How can a small protein grip a surface where greasy side chains and exposed backbone lie among charged loops? That is the problem posed by this site on the SpoVG family protein from Melioribacter roseus, approached here with a 79-residue minibinder.

The target sequence is: MKILRMSKVQSGGKTVAFFDIQTDDGIVIKGFRLVNGANGLFLSAPNEKGKDGKFYETVILPKEMKKELEKKAVDEYNR

The binder starts as: GSASGAGALLVSDDGAIYIFSPPEFRRLSPAARRRFFRLLRRAFRRDRDLFPELRERVRHLFSRREAREMVRFLRRAAS

A model of the two together, with the target as the first chain:
Amino acid sequence: MKILRMSKVQSGGKTVAFFDIQTDDGIVIKGFRLVNGANGLFLSAPNEKGKDGKFYETVILPKEMKKELEKKAVDEYNR
Amino acid sequence: GSASGAGALLVSDDGAIYIFSPPEFRRLSPAARRRFFRLLRRAFRRDRDLFPELRERVRHLFSRREAREMVRFLRRAAS
């Protein structure tokens, strides 16, 4: 998989970038974010607000895929 | 329709799972629905906890009627 583009955010919020990915079979998934948390930058998958007011991820990545994508996103952000 | 990440359920060849909204799901061709069903069944066989995780998200993301439709589909794939 690969990162298609990254848009860096200048606001004072915790989200520092938005990006989209393309899977190996050509599917474009929009709405990934890079977030500045207490322990550094981390990946947030696309999510939606549920009826209970909580946010639920709508894209579920295997653990290895999530780790790899997070590393790629941090590297792209710092480039 | 693009399969951007909000409200899409799709299992890619690399194992990512995306939750479709019901309108997006209805727009899939019959062949695409069959392929998706087979991939979803394979994912449930590898991870038995995945069905209750997806069910929880679906119940909170969609109307009661829509969630029942989607849960029936998920349950068929998990059986």
């Amino acid at each position: 998989m690969k990162i298609l583009r990254m848009s860096k955010v200048q606001s004072g919020g915790k989200t520092v970038a938005f990006f989209d990915i393309q899977t190996d079979d050509g599917i474009v998934i929009k709405g990934f974010r890079l977030v500045n948390g207490a322990n550094g930058l981390f990946l947030s998958a696309p999510n939606e607000k549920g009826k209970d007011g909580k946010f639920y991820e709508t894209v579920i990545l295997p653990k290895e895929m999530k780790k790899e994508l997070e590393k790629k996103a941090v590297d792209e952000y710092n480039r | 329709g693009s399969a951007s990440g909000a409200g899409a359920l799709l299992v890619s060849d690399d194992g990512a799972i995306y939750i479709f909204s019901p309108p997006e799901f209805r727009r899939l061709s019959p062949a695409a629905r069959r392929r998706f069903f087979r991939l979803l069944r394979r994912a449930f066989r590898r991870d038995r906890d995945l069905f209750p995780e997806l069910r929880e998200r679906v119940r909170h993301l969609f109307s009661r009627r829509e969630a029942r439709e989607m849960v029936r589909f998920l349950r068929r794939a998990a059986s």

Nothing here is measured in a laboratory: structures and outcomes alike are computer predictions. Each round mutates the working design, the best binder so far, and its mutations are kept only if predicted affinity improves.

What does S63W do to a binder loop serine that just grazes target K51? Affinity is expected to stay about the same. The tryptophan rests against that lysine, but the added contact seems to be worth little.

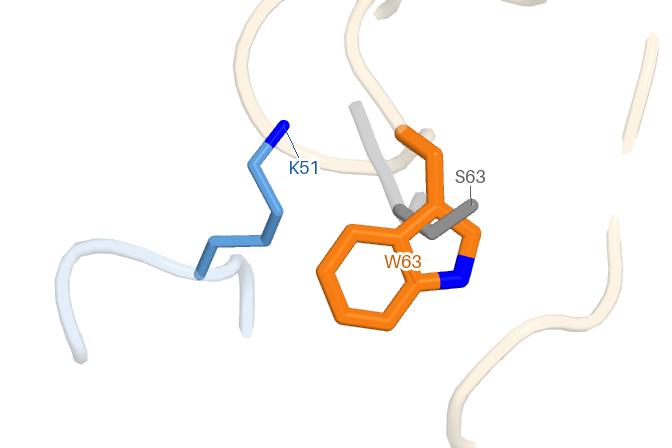
S63W beside target K51, with the old side chain gray, the new one orange and target residues blue. These views use one predicted model apiece and draw its polar contacts as dashes; a bond that most other predictions lack is treated as absent in the text.

What happens with L54V, E56H and R57F, all in the binder's second helix? L54 leans on target I60, E56 brushes target Y56, and R57 touches both while hydrogen-bonding to the backbone of target E57. The set is expected to reduce affinity. No reliable binding arrangement emerges, possibly in part because phenylalanine cannot supply arginine's hydrogen bond.

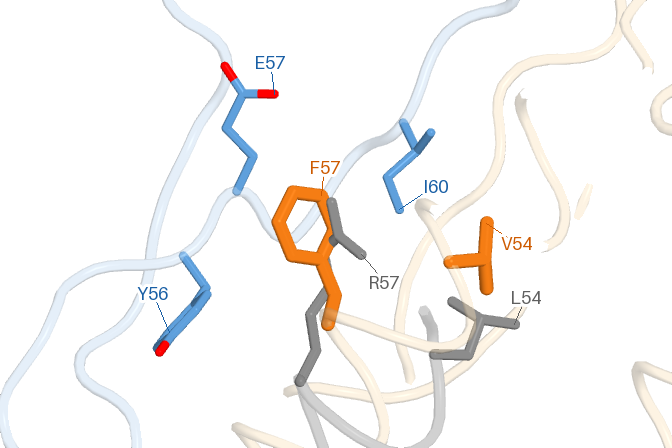
R57F and L54V with target Y56, E57 and I60.

How do Y18N, L54Y and L61N fare? Y18 lies against target I29 and V59, L54 against target I60, and L61 against target E48 and Y56. A weaker binder is expected, and its placement is uncertain. The two small, polar asparagines probably give up useful nonpolar contact.

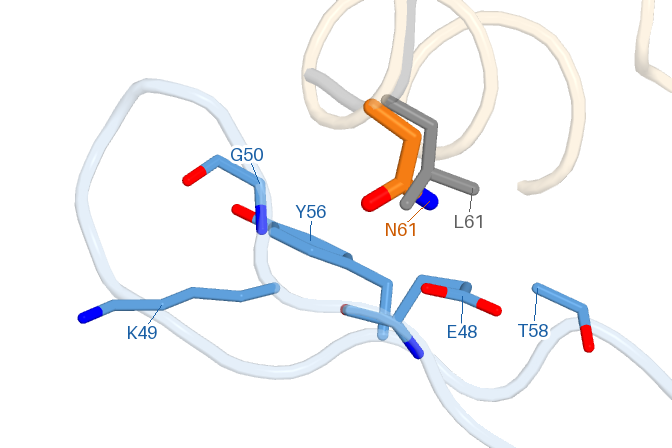
L61N, overlaid on the earlier design's pose, with target E48, Y56 and T58.

What about D13S, at a loop aspartate that touches target D25 and hydrogen-bonds to it through its own backbone? This mutation is expected to enhance affinity. Serine keeps the backbone bond and adds one from its hydroxyl, while binder L50 gains contact with target I60. Trading repulsion between two acids for a hydrogen bond is the likely benefit. D13S joins the working design.

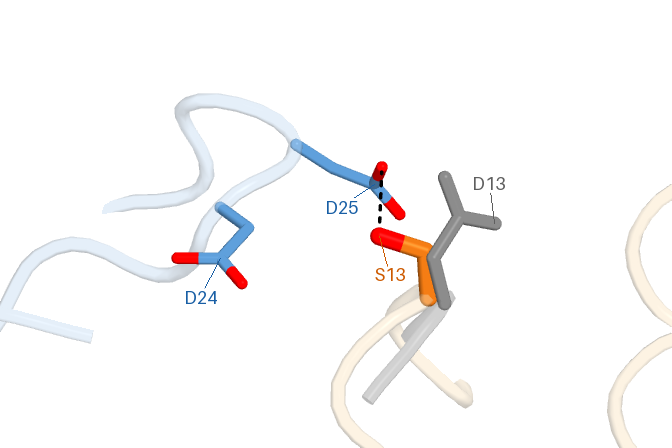
D13S with target D24 and D25.

Does H60R matter, given that the histidine pairs backbones with target K51, touches target D52 and Y56, and hydrogen-bonds to that tyrosine? The variant is expected to be a weaker binder. Arginine keeps both hydrogen bonds and forms a salt bridge with target D52. However, binder L50 leaves target I60 and binder D14 nears the like charge of target D25, shifts that may outweigh the bridge.

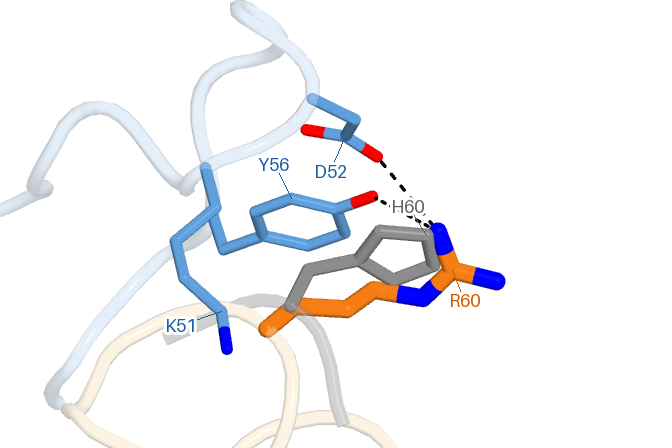
H60R with target K51, D52 and Y56.

What follows from A16Q, L61F and F62I? A16 lightly touches target M1, I60, L61, P62 and M65. Binder L61 rests on target E48 and Y56, and the backbone of F62 bonds to target K51. Together the mutations are expected to reduce affinity sharply. The complex cannot be modelled with confidence, perhaps because larger side chains at 16 and 61 crowd the interface.

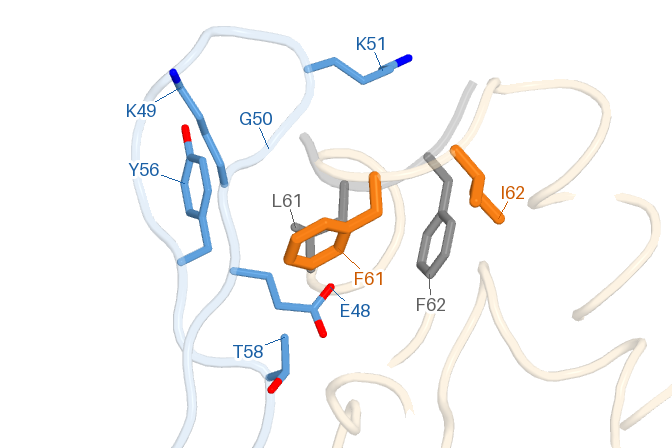
L61F and F62I with target E48, K51 and Y56.

And L10V, F62Q and R64L? L10 contacts target I27, while target K51 has a bond to the backbone of F62 and faint contact with binder R64. A much weaker binder is expected. With no dependable structure, the contacts cannot say which mutation is responsible.

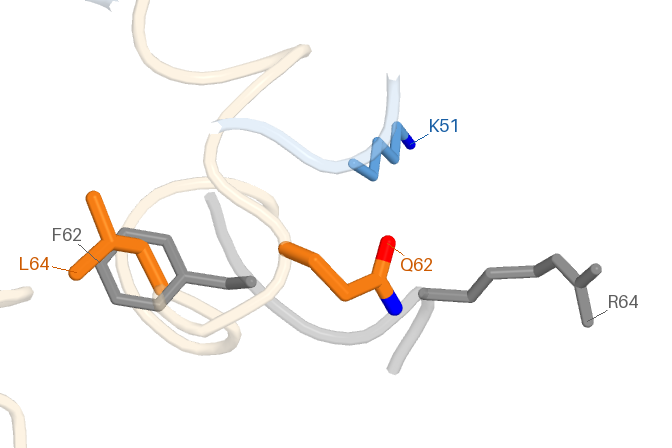
F62Q and R64L with target K51.

Where do G1S, G5S and D14E lead? G1 skims target I27 and V28, and G5 skims target E48. D14 touches target T23, D24 and M65, bonding to that aspartate's backbone despite their like charges. Little change in affinity is expected. Neither serine holds a contact, and glutamate adds a bond to the backbone of target M1, though the repulsion presumably persists.

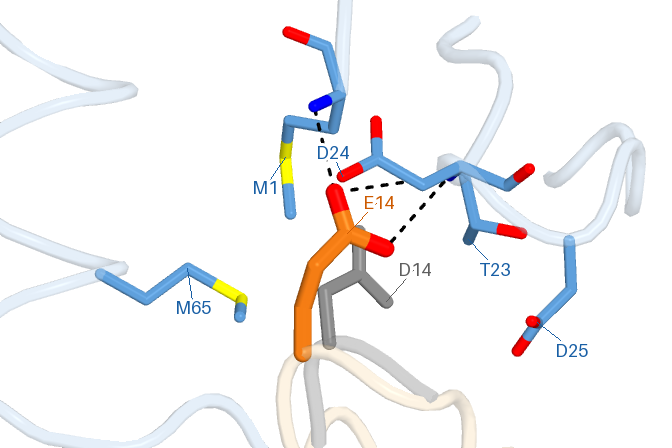
D14E with target M1, T23, D24, D25 and M65.

What is the effect of R59Q, L61W and S63T? R59 bonds through its backbone to target K51, which S63 grazes, and L61 sits on target E48 and Y56. The trio is expected to reduce affinity greatly, and no trustworthy pose results. Tryptophan may be too bulky for the leucine's place, although it is not tested alone.

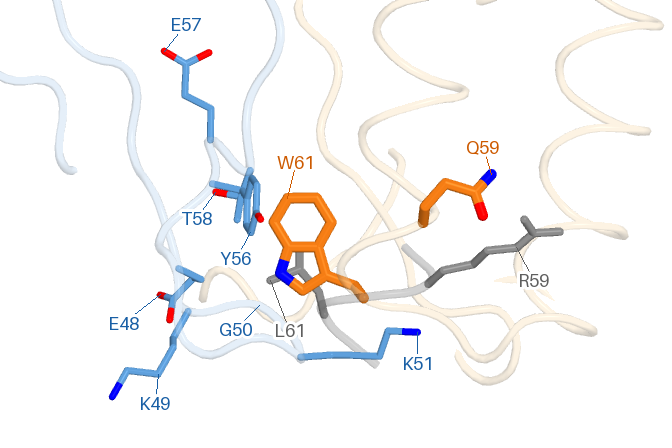
L61W and R59Q with target E48, K51 and Y56.

How does L10K play out, where the leucine in the binder's first strand meets target I27? Expected affinity is essentially unchanged. Lysine makes no lasting target contact, binder R57 gains contact with target E57, and binder H60 loses its hydrogen bond to target Y56. The leucine's contact therefore seems dispensable.

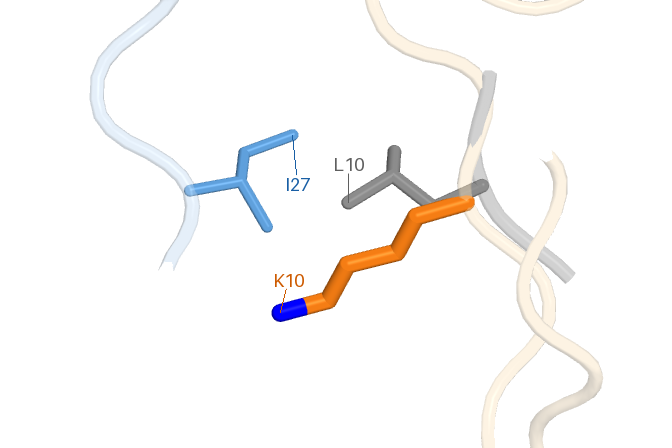
L10K with target I27.

What of A16D, at the second-strand alanine that sits lightly among target M1, I60, L61, P62 and M65? It is expected to give a weaker binder. The bound arrangement becomes uncertain, plausibly because a larger, charged group must shed water to enter a tight, mostly nonpolar space.

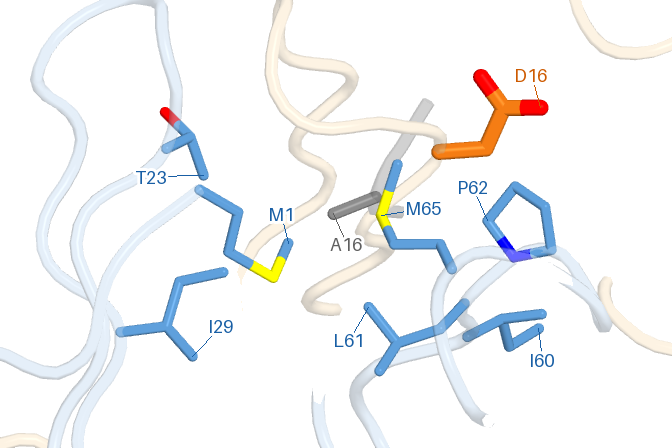
A16D, overlaid on the earlier design's pose, with target M1, I60, P62 and M65.

How does the second helix respond to R57Y, H60N and L61R? All three original residues touch target Y56, and R57 and H60 also bond to the backbones of target E57 and K51, respectively. A far weaker binder is expected, with no convincing fit. Replacing these neighbours together probably dismantles the packing around the target's tyrosine.

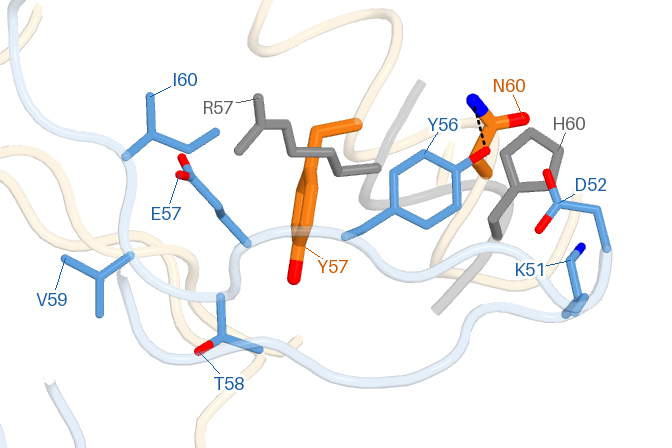
H60N and R57Y with target K51, D52, Y56 and I60.

What comes of G15D, L50F and R57H? G15 grazes target I60, P62 and M65, L50 touches target I60, and R57 contacts target Y56, E57 and I60. These mutations are expected to reduce affinity. The binder cannot be placed reliably, so disturbed packing around target I60 is only a possible explanation.

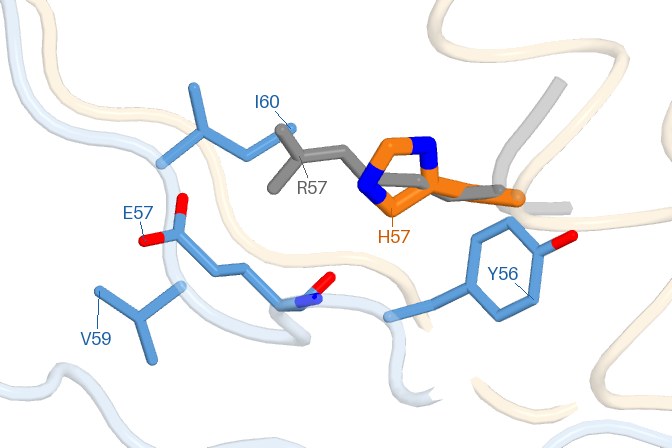
R57H with target Y56, E57, V59 and I60.

What if the mutations are R57Q, F62W and S63A? R57 spans target Y56 and I60 and bonds to the backbone of target E57, while F62 bonds to target K51 and S63 brushes it. The result is expected to be a weaker binder. Glutamine retains the packing but loses the hydrogen bond, a possible cause, while contacts at 62 and 63 persist. Elsewhere, binder D49 forms a salt bridge with target K63, and binder L50 moves from target I60 to P62.

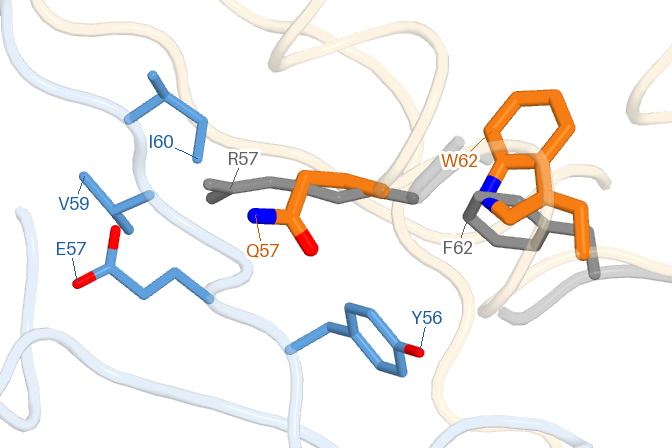
R57Q and F62W with target Y56, E57 and I60.

How do S2P, D14N and L61M turn out? S2 grazes target V28, D14 touches target T23, D24 and M65, and L61 lies on target E48 and Y56. The combination is expected to reduce affinity steeply, and the binder's position is left in doubt. Asparagine removes an acid from an acidic patch, but any relief may be outweighed by exchanging branched leucine for flexible methionine. The contacts cannot settle this.

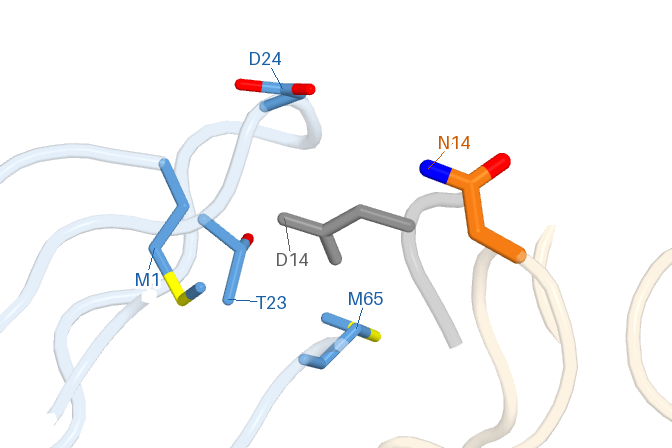
D14N with target M1, T23, D24 and M65.

What do Y18I, I19L and S21P bring at the end of the second strand? Y18 now covers target I27, I29 and V59, I19 pairs backbones with target T58, and S21 has no regular partner. This variant is expected to be a much stronger binder. I18 stays on target I27 and I29, while L19 keeps the backbone bond and nestles against target T58 and I60. Binder S13 loses its side-chain bond, and binder L50 loses contact with target I60. The aliphatic pair may fit the greasy surface better, and proline, still without a target contact, may stiffen the loop. Their effects cannot be separated, and all three enter the working design.

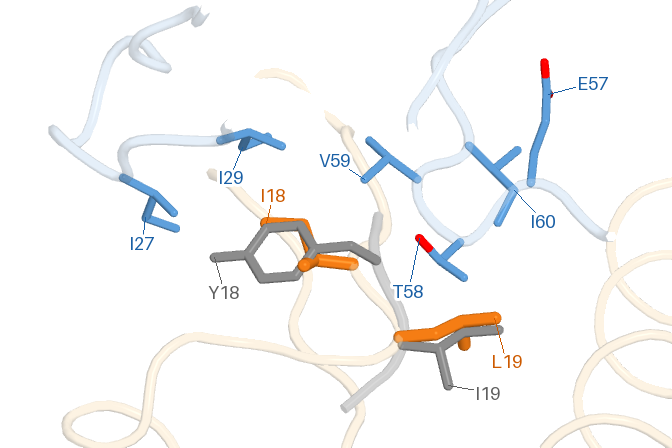
Y18I and I19L with target I27, I29, T58, V59 and I60.

What results from combining D14E, L54V and H60R? D14 now sits near both target D24 and D25, L54 touches target I60, and H60 engages target K51, D52 and Y56. The set is expected to enhance affinity. Glutamate adds a bond to the backbone of target M1, valine stays on target I60, and arginine bridges to target D52 while losing the hydrogen bond to target Y56. Binder D47 also reaches target P62 and K63, and these added contacts may explain the gain. Since H60R alone lowers predicted affinity in an earlier round, its value seems to depend on its surroundings. All three mutations are kept.

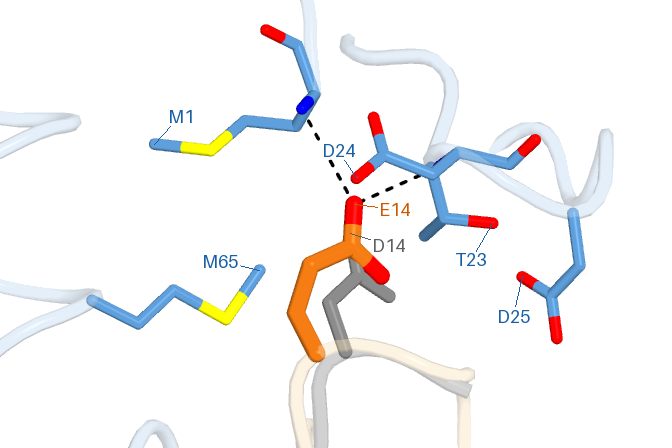
D14E with target M1, T23, D24, D25 and M65.

What is the answer for S2A, S12T and F62H? S2 now has no regular partner, S12 rests on target T23, and the backbone of F62 bonds to target K51. A weaker binder is expected. Those contacts survive, and binder S13 and R57 regain hydrogen bonds. However, binder E14 loses its bond to target M1 and binder I18 leaves target V59, so the strands may sit less snugly.

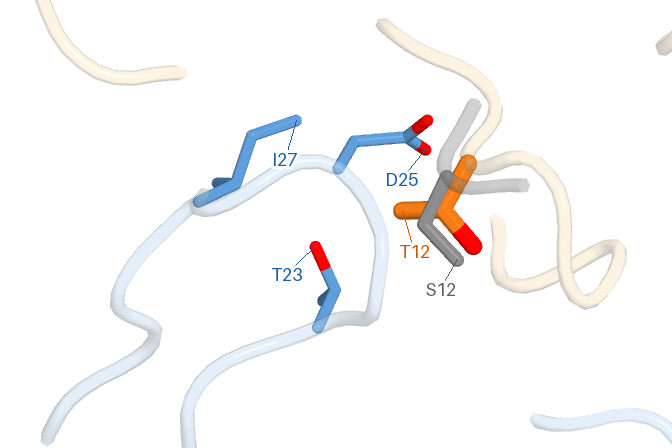
S12T with target T23, D25 and I27.

And if S2A and F62H come with A16V instead? A16 now rests against target M65, with S2 and F62 placed as before. This set is expected to reduce affinity. Valine skims many target residues without settling on any, and the same contacts of binder E14 and I18 disappear. Crowding at 16 is plausible, but the two shared mutations could equally explain both rounds.

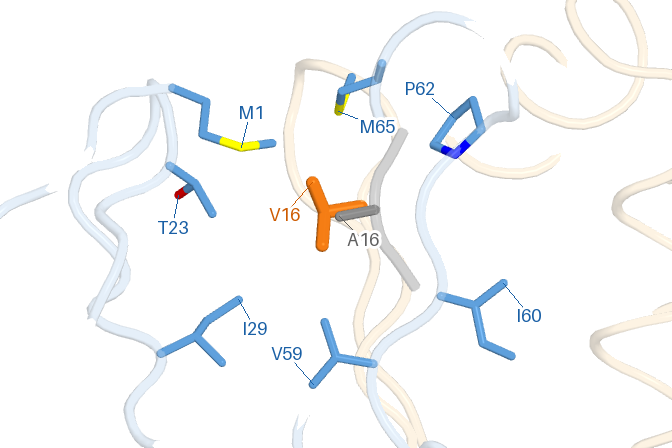
A16V with target M1, T23, I29, V59, I60, P62 and M65.

The best design overall carries D13S, D14E, Y18I, I19L, S21P, L54V and H60R. It is expected to be a far stronger binder than the start, with a confidently modelled interface.

Its sequence is: GSASGAGALLVSSEGAIILFPPPEFRRLSPAARRRFFRLLRRAFRRDRDLFPEVRERVRRLFSRREAREMVRFLRRAAS

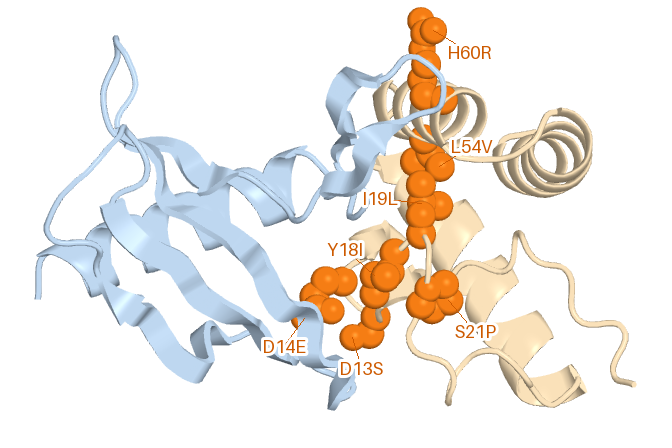
The final complex, with the target pale blue, the binder pale orange and side chains that differ from the start as orange spheres.

What, then, does this target want from a binder? The predictions favor backbone pairing from binder 17 and 19 to target I60 and T58, with aliphatic side chains at 18 and 19 covering the nonpolar patch around target I27, I29 and I60. They favor a small, neutral residue at 13 over an acid facing target D25, and alanine at 16, where every variant with a larger side chain fares worse.

In the second helix, they favor keeping binder R57 and L61 against target Y56, while the backbone at 59, 60 and 62 holds target K51. Replacing R57 or L61 always accompanies lower predicted affinity, though neither is changed alone. Salt bridges to target D25, D52 and K63 complete the modelled interface, but a new bridge does not ensure a gain and is best avoided if it disturbs the packing.